Side-chain substitutions in a nanobody against a Yonginvirus Ryr domain protein

The target was a ryanodine receptor Ryr domain-containing protein from an unclassified Yonginvirus, or possibly one domain of it: MKVHKLPEPLMHLILMSAGKVLSESADMNHMLDKADQLMNHEFRDFAQVDDYRGIAFLCHEVNRAYCEALGDTSQPKWDDAPLWQVQSALKGVELHMSGDFPPSASHESWMKEKLDTGWVYGEVKDPEAKTHPCLVPFDQLPPEQKVKDFLFRAVVHAFK

The starting binder was a 119-residue nanobody (VHH): QVQLVESGGGLVQPGGSLRLSCAASGSSVSKYLMGWYRQAPGEQRESVASMNVLGITNYADSVKGRFTISRDNAKNTVALQMNSLKPEDTAVYYCHAFNLNSDNMRAYWGQGTQVTVSS

The site combined helices and loops. On the helices, target Leu70, Pro143 and Glu144 met the binder's CDR2, with CDR1 alongside. CDR3 engaged a polar target loop from Asp72 to Gln75, paired its backbone with target Glu123 and Lys125, and rested against target Pro133 and Pro142.

Every structure and binding effect described here was predicted by computer, not measured. Numbering runs sequentially along each chain and follows no antibody scheme. Each candidate carried one substitution in the best design so far, called the incumbent, and was compared with it.

1. S102D replaced a CDR3 serine whose side chain hydrogen-bonded to target Asp72 and Gln75, and whose backbone bonded to target Asp72 and Lys125. The candidate underperformed the starting design by a wide margin in silico. It could not be placed reliably on the target, perhaps because a carboxylate beside Asp72 turned a hydrogen bond into a repulsion.

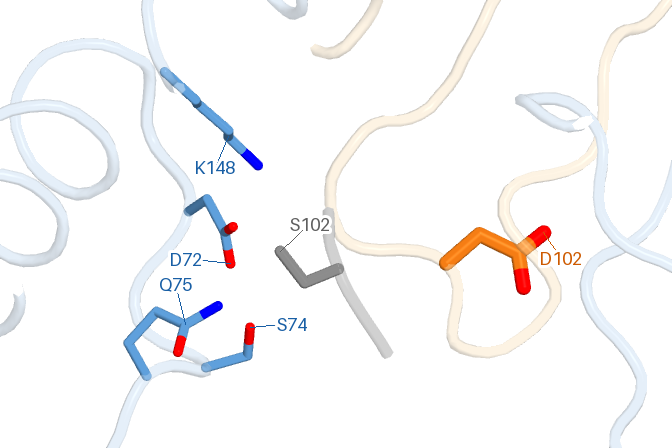
S102D is laid onto the earlier pose, with the old side chain gray, the new one orange, and target Asp72, Ser74, Gln75 and Lys148 blue. Each close-up shows one of several predicted models, with close polar atoms joined by dashes; the text follows the consensus of the predictions, so the two can differ.

2. N101R changed a CDR3 asparagine that only grazed target Asp72 and Ser74. This candidate outperformed the starting design in silico and became the incumbent. The arginine lay against Asp72 and hydrogen-bonded to target Thr73, while the backbone of binder Asp103 gained a bond to Ser74. A firmer hold on this polar loop probably explained the gain.

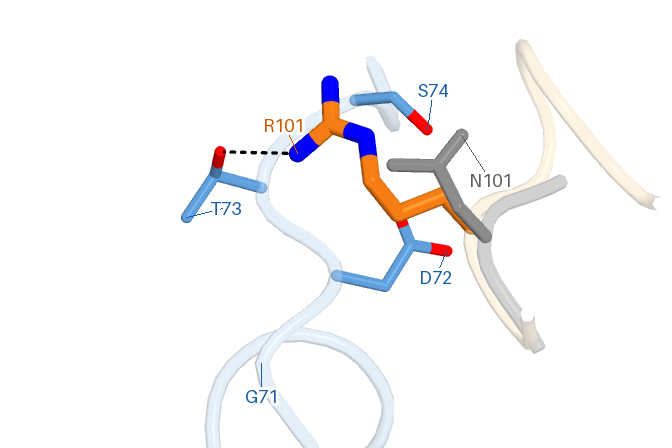
N101R is shown beside target Asp72, Thr73 and Ser74.

3. A107N altered a CDR3 alanine that touched target Glu123 and paired with its backbone. In silico it outperformed the incumbent, and it was carried forward together with N101R. Asparagine kept the pairing and added hydrogen bonds to target Tyr121 and Glu123. These apparently outweighed the packing lost by binder Leu100 and Trp109.

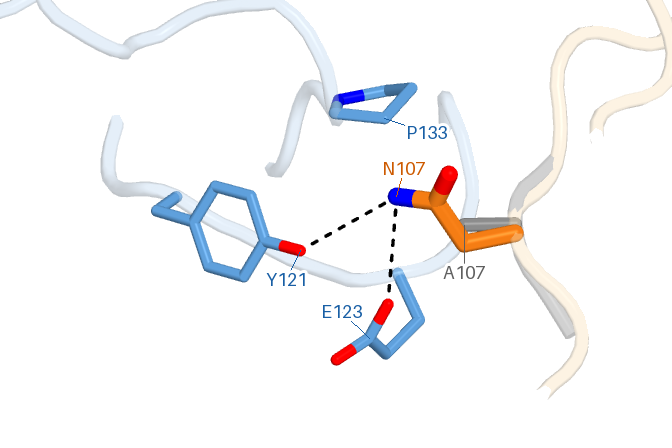
A107N is shown with target Tyr121, Glu123 and Pro133.

4. L100K put a charge in place of a CDR3 leucine that rested on target Leu70 in the incumbent. The candidate underperformed severely in silico. Lysine formed a salt bridge with target Glu144, but the pose shifted, and binder Arg101 and Ser102 lost their bonds to target Thr73 and Asp72, respectively. The ion pair seemed poor compensation for loosening that loop.

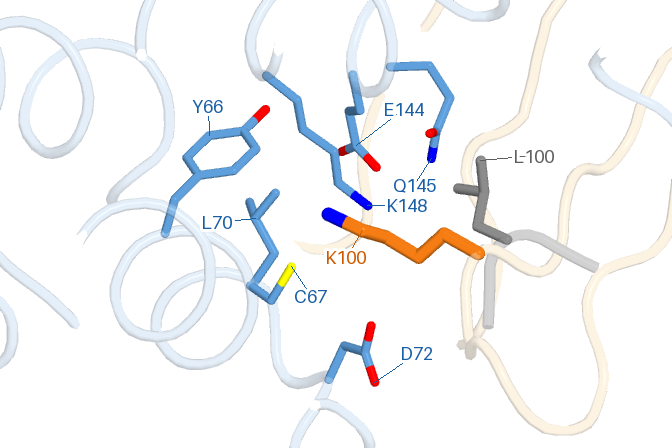
L100K appears among target Leu70, Asp72, Glu144 and Gln145.

5. L33F enlarged a CDR1 leucine seated against target Pro142 and Glu144. It fell far short of the incumbent in silico. The ring contacted target Pro143 and Glu144, while binder Gln44, Asn58 and Phe98 lost contacts along the same stretch of target. The space may have suited leucine better than a rigid ring, though the contacts alone did not explain so large a drop.

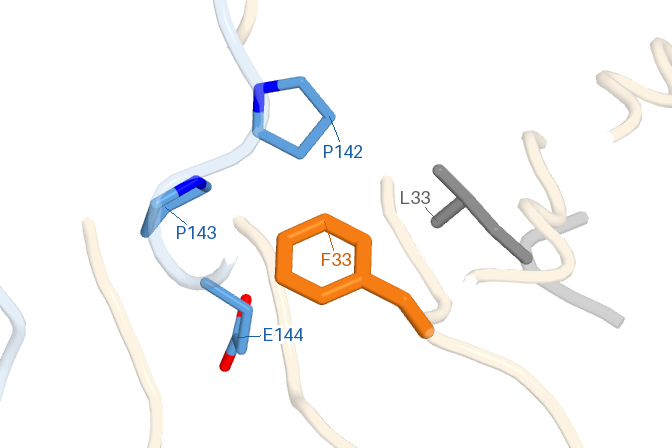
L33F is drawn against target Pro142, Pro143 and Glu144.

6. S102T added a methyl group to the serine bonded to target Asp72, Ser74, Gln75 and Lys125. The candidate roughly matched the incumbent in silico and was not adopted. Threonine preserved all those hydrogen bonds and also leaned on Gln75. Set beside S102D, this suggested that a small side chain with a hydroxyl was what mattered.

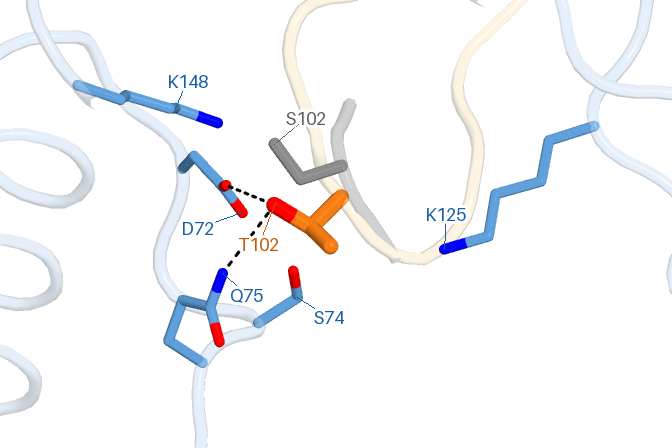
S102T is shown with target Asp72, Ser74, Gln75 and Lys125.

7. N52E introduced an acid at a CDR2 asparagine that touched and hydrogen-bonded to target Glu144. Performance in silico was essentially unchanged, and the incumbent stayed. Glutamate lay against target Pro143 and Glu144, bringing like charges together, but the backbone of binder Val53 gained a bond to Glu144 that may have offset the cost.

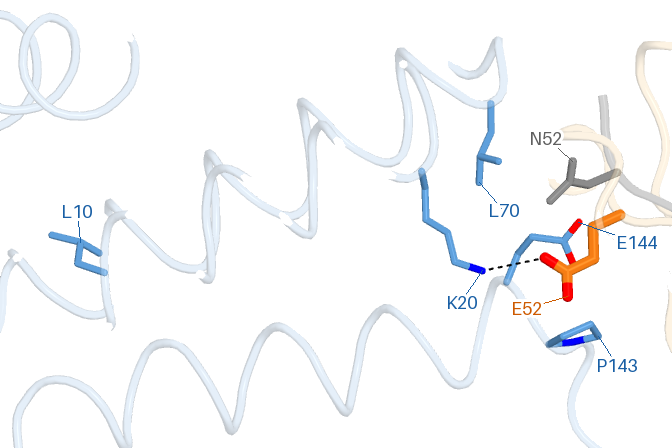
N52E appears near target Leu70, Pro143 and Glu144.

8. N52K gave the same asparagine, the partner of target Glu144, a positive replacement. This candidate greatly underperformed in silico. No dependable pose emerged, so there were no contacts to explain the result. A nearby acid was evidently not enough to make lysine favorable.

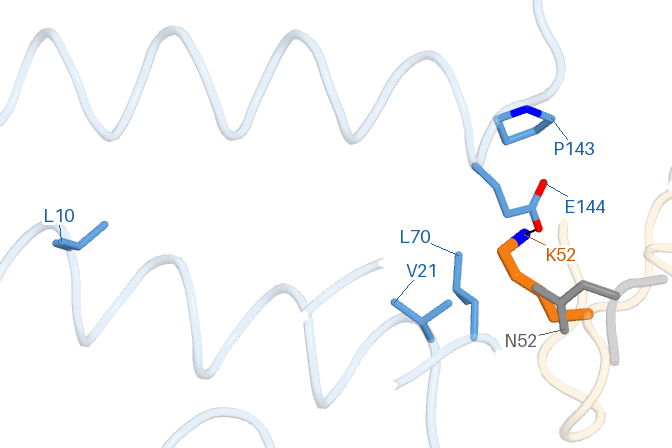
N52K is shown with target Leu70, Pro143 and Glu144.

9. N52R exchanged that asparagine, with its hydrogen bond to target Glu144, for arginine. The incumbent far outperformed this candidate in silico. Arginine did form a salt bridge with Glu144, yet binder Val53 came away from target Leu70, and binder Asn58 from target Pro143. Since glutamate had been tolerated, the likely trouble was a long, positive side chain unsettling CDR2.

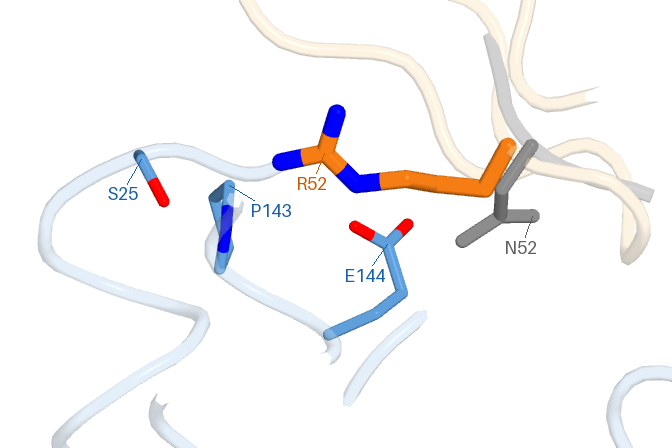
N52R is drawn with target Ser25, Pro143 and Glu144, the old binder laid onto the new pose.

10. L54I moved the branch point of a CDR2 leucine that contacted target Leu13 and Leu70. The two designs were about level in silico, so leucine remained. Isoleucine kept Leu70 and traded Leu13 for target Leu22, plausibly an even exchange of hydrophobic contacts.

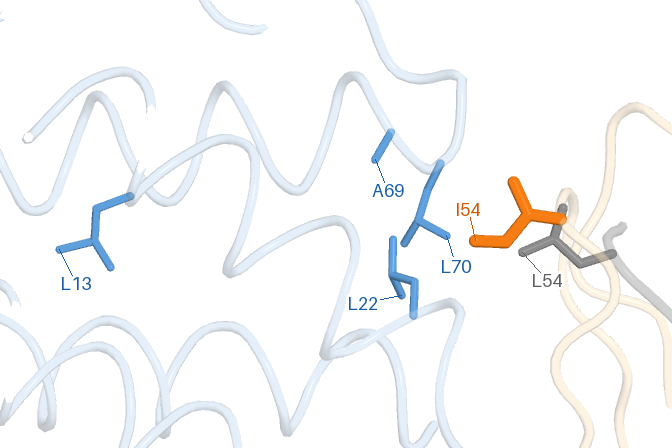
L54I appears among target Leu13, Leu22, Ala69 and Leu70.

11. V53I lengthened the neighboring CDR2 valine, which also sat against target Leu70. It neither outperformed nor underperformed the incumbent appreciably in silico and was not kept. Isoleucine still met Leu70. Binder Leu54 and Ile56 gained packing while binder Phe98 and Leu100 lost some, so contact seemed merely to be redistributed.

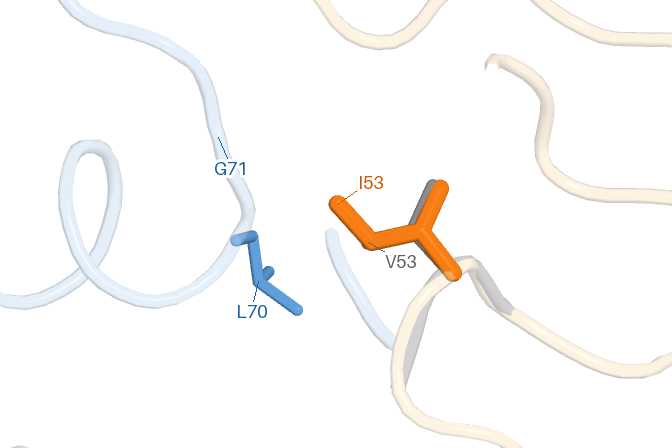
V53I is shown by target Leu70 and Gly71, the old binder laid onto the new pose.

12. D103N removed the charge from a CDR3 aspartate lying against target Ser74. The result in silico was a near tie, leaving the incumbent in place. Asparagine made the same contact, which suggested that the charge contributed little.

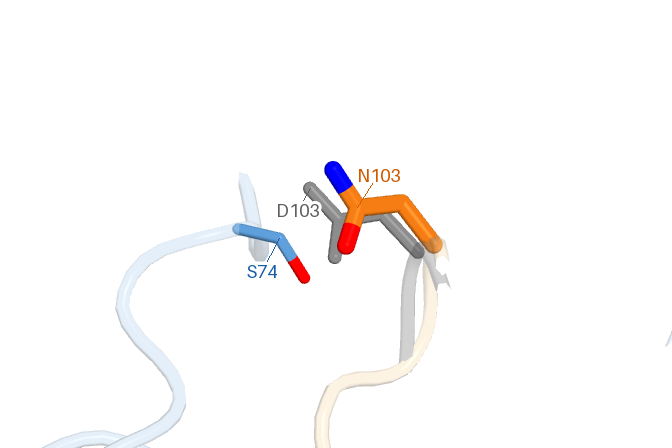
D103N is drawn next to target Ser74.

13. L100H placed a polar ring where the CDR3 leucine touched target Leu70. The candidate underperformed in silico. Histidine kept that contact and hydrogen-bonded to the Leu70 backbone, but binder Arg101 lost its bond to target Thr73. As with lysine, a new polar interaction here appeared to come at the expense of the adjacent loop contacts.

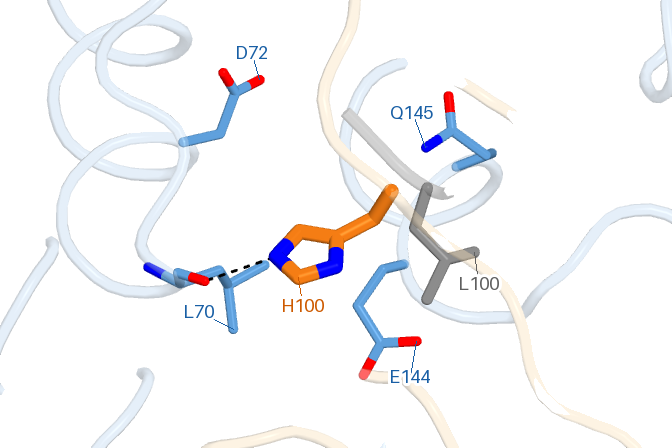
L100H appears with target Leu70, Asp72, Glu144 and Gln145.

14. R101S shortened the arginine that lay along target Asp72 and bonded to target Thr73. In silico the candidate was on a par with the incumbent, and arginine was retained. Serine hydrogen-bonded to Asp72 instead. The earlier gain over asparagine therefore probably reflected hydrogen bonding to this loop more than positive charge or length.

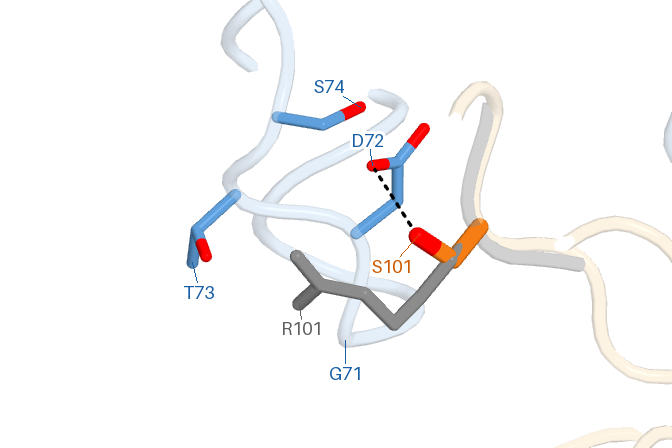
R101S is shown beside target Asp72, Thr73 and Ser74.

15. L54F brought an aromatic ring to the CDR2 position touching target Leu13 and Leu70. It underperformed the incumbent in silico. Phenylalanine met target Ala69 and Leu70 but gave up Leu13. Unlike isoleucine, it found no other leucine in exchange, which may indicate a patch better fitted by branched aliphatic chains.

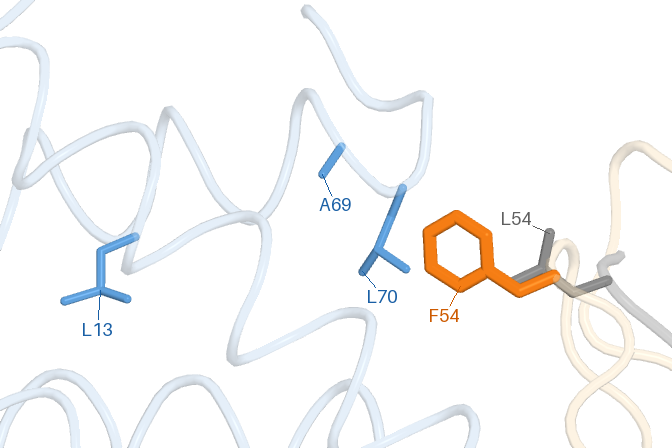
L54F is drawn against target Leu13, Ala69 and Leu70.

16. N58D made an acid of the CDR2 asparagine resting on target Pro143. Little changed in silico, and the incumbent stood. The similarly shaped aspartate kept the proline contact. Binder Gln44 lost its hydrogen bond to target Gln140, as in several other level candidates, so that framework bond seemed dispensable.

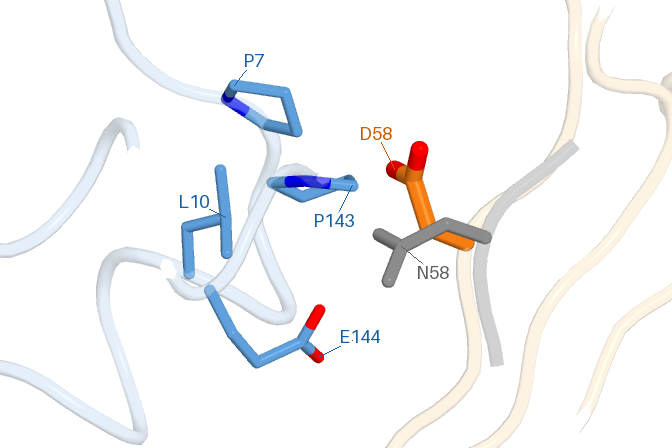
N58D appears with target Pro7, Leu10, Pro143 and Glu144.

17. M105V replaced a CDR3 methionine that paired with the backbone of target Lys125 and lay against that residue and target Pro133. The valine candidate underperformed in silico. It kept those contacts, but binder Phe98 lost Pro133 and binder Leu100 lost target Leu70. A short, beta-branched side chain may have supported the surrounding CDR3 packing less well.

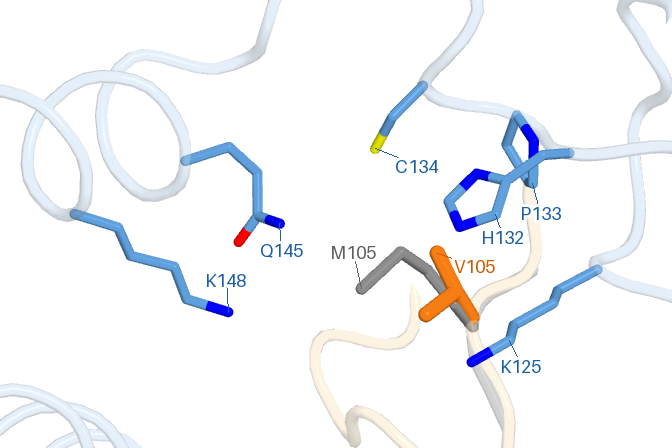
M105V is shown among target Lys125, His132, Pro133 and Cys134.

18. M105E put an acid at the same methionine, against target Lys125 and Pro133. This candidate performed about as well as the incumbent in silico and did not replace it. Glutamate retained the old contacts and added a salt bridge with Lys125 and hydrogen bonds to target His132 and Gln145. The cost of desolvating a charge, along with contacts lost by binder Phe98 and Arg101, may have canceled the benefit.

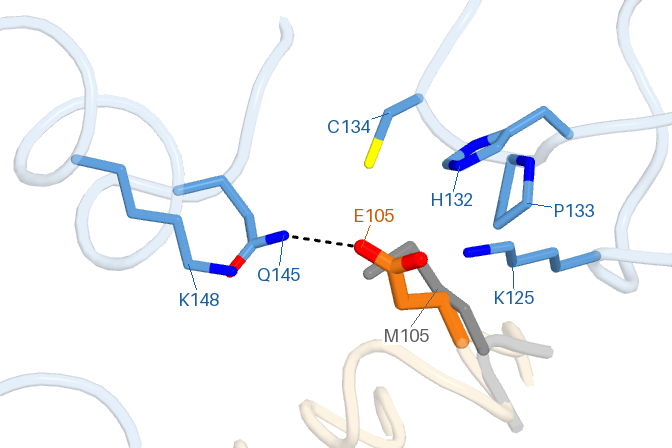
M105E is drawn with target Lys125, His132, Pro133 and Gln145.

The best design overall was candidate 3, carrying N101R and A107N. It far outperformed the starting nanobody in silico, although its interface was predicted with only moderate confidence.

Its sequence was: QVQLVESGGGLVQPGGSLRLSCAASGSSVSKYLMGWYRQAPGEQRESVASMNVLGITNYADSVKGRFTISRDNAKNTVALQMNSLKPEDTAVYYCHAFNLRSDNMRNYWGQGTQVTVSS

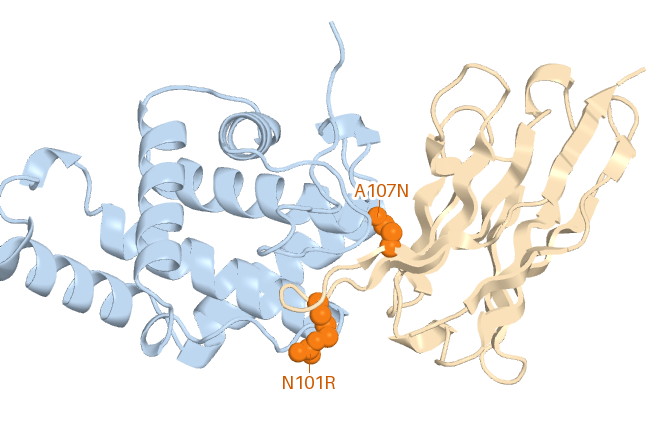
The final complex is shown with the target pale blue, the binder pale orange, and the N101R and A107N side chains as orange spheres.

The predictions favored a binder whose CDR3 hydrogen-bonded to the target's loops. That meant serine or threonine at binder position 102 for target Asp72 and Gln75, arginine or serine at 101 for the same loop, and asparagine at 107 for target Tyr121 and Glu123. Binder position 105 did best with a longer side chain unbranched at the beta carbon, methionine or glutamate, along target Lys125 and Pro133.

Against the helices, the predictions favored aliphatic residues in the binder: leucine at 33 and 100, leucine or isoleucine at 54, and valine or isoleucine at 53. Binder position 52 accepted asparagine or glutamate, while 58 and 103 accepted asparagine or aspartate. The choices to avoid were aspartate at 102, phenylalanine at 33 or 54, valine at 105, lysine or histidine at 100, and lysine or arginine at 52. Keeping the surrounding packing and loop hydrogen bonds appeared to be worth more than a modelled salt bridge to target Glu144.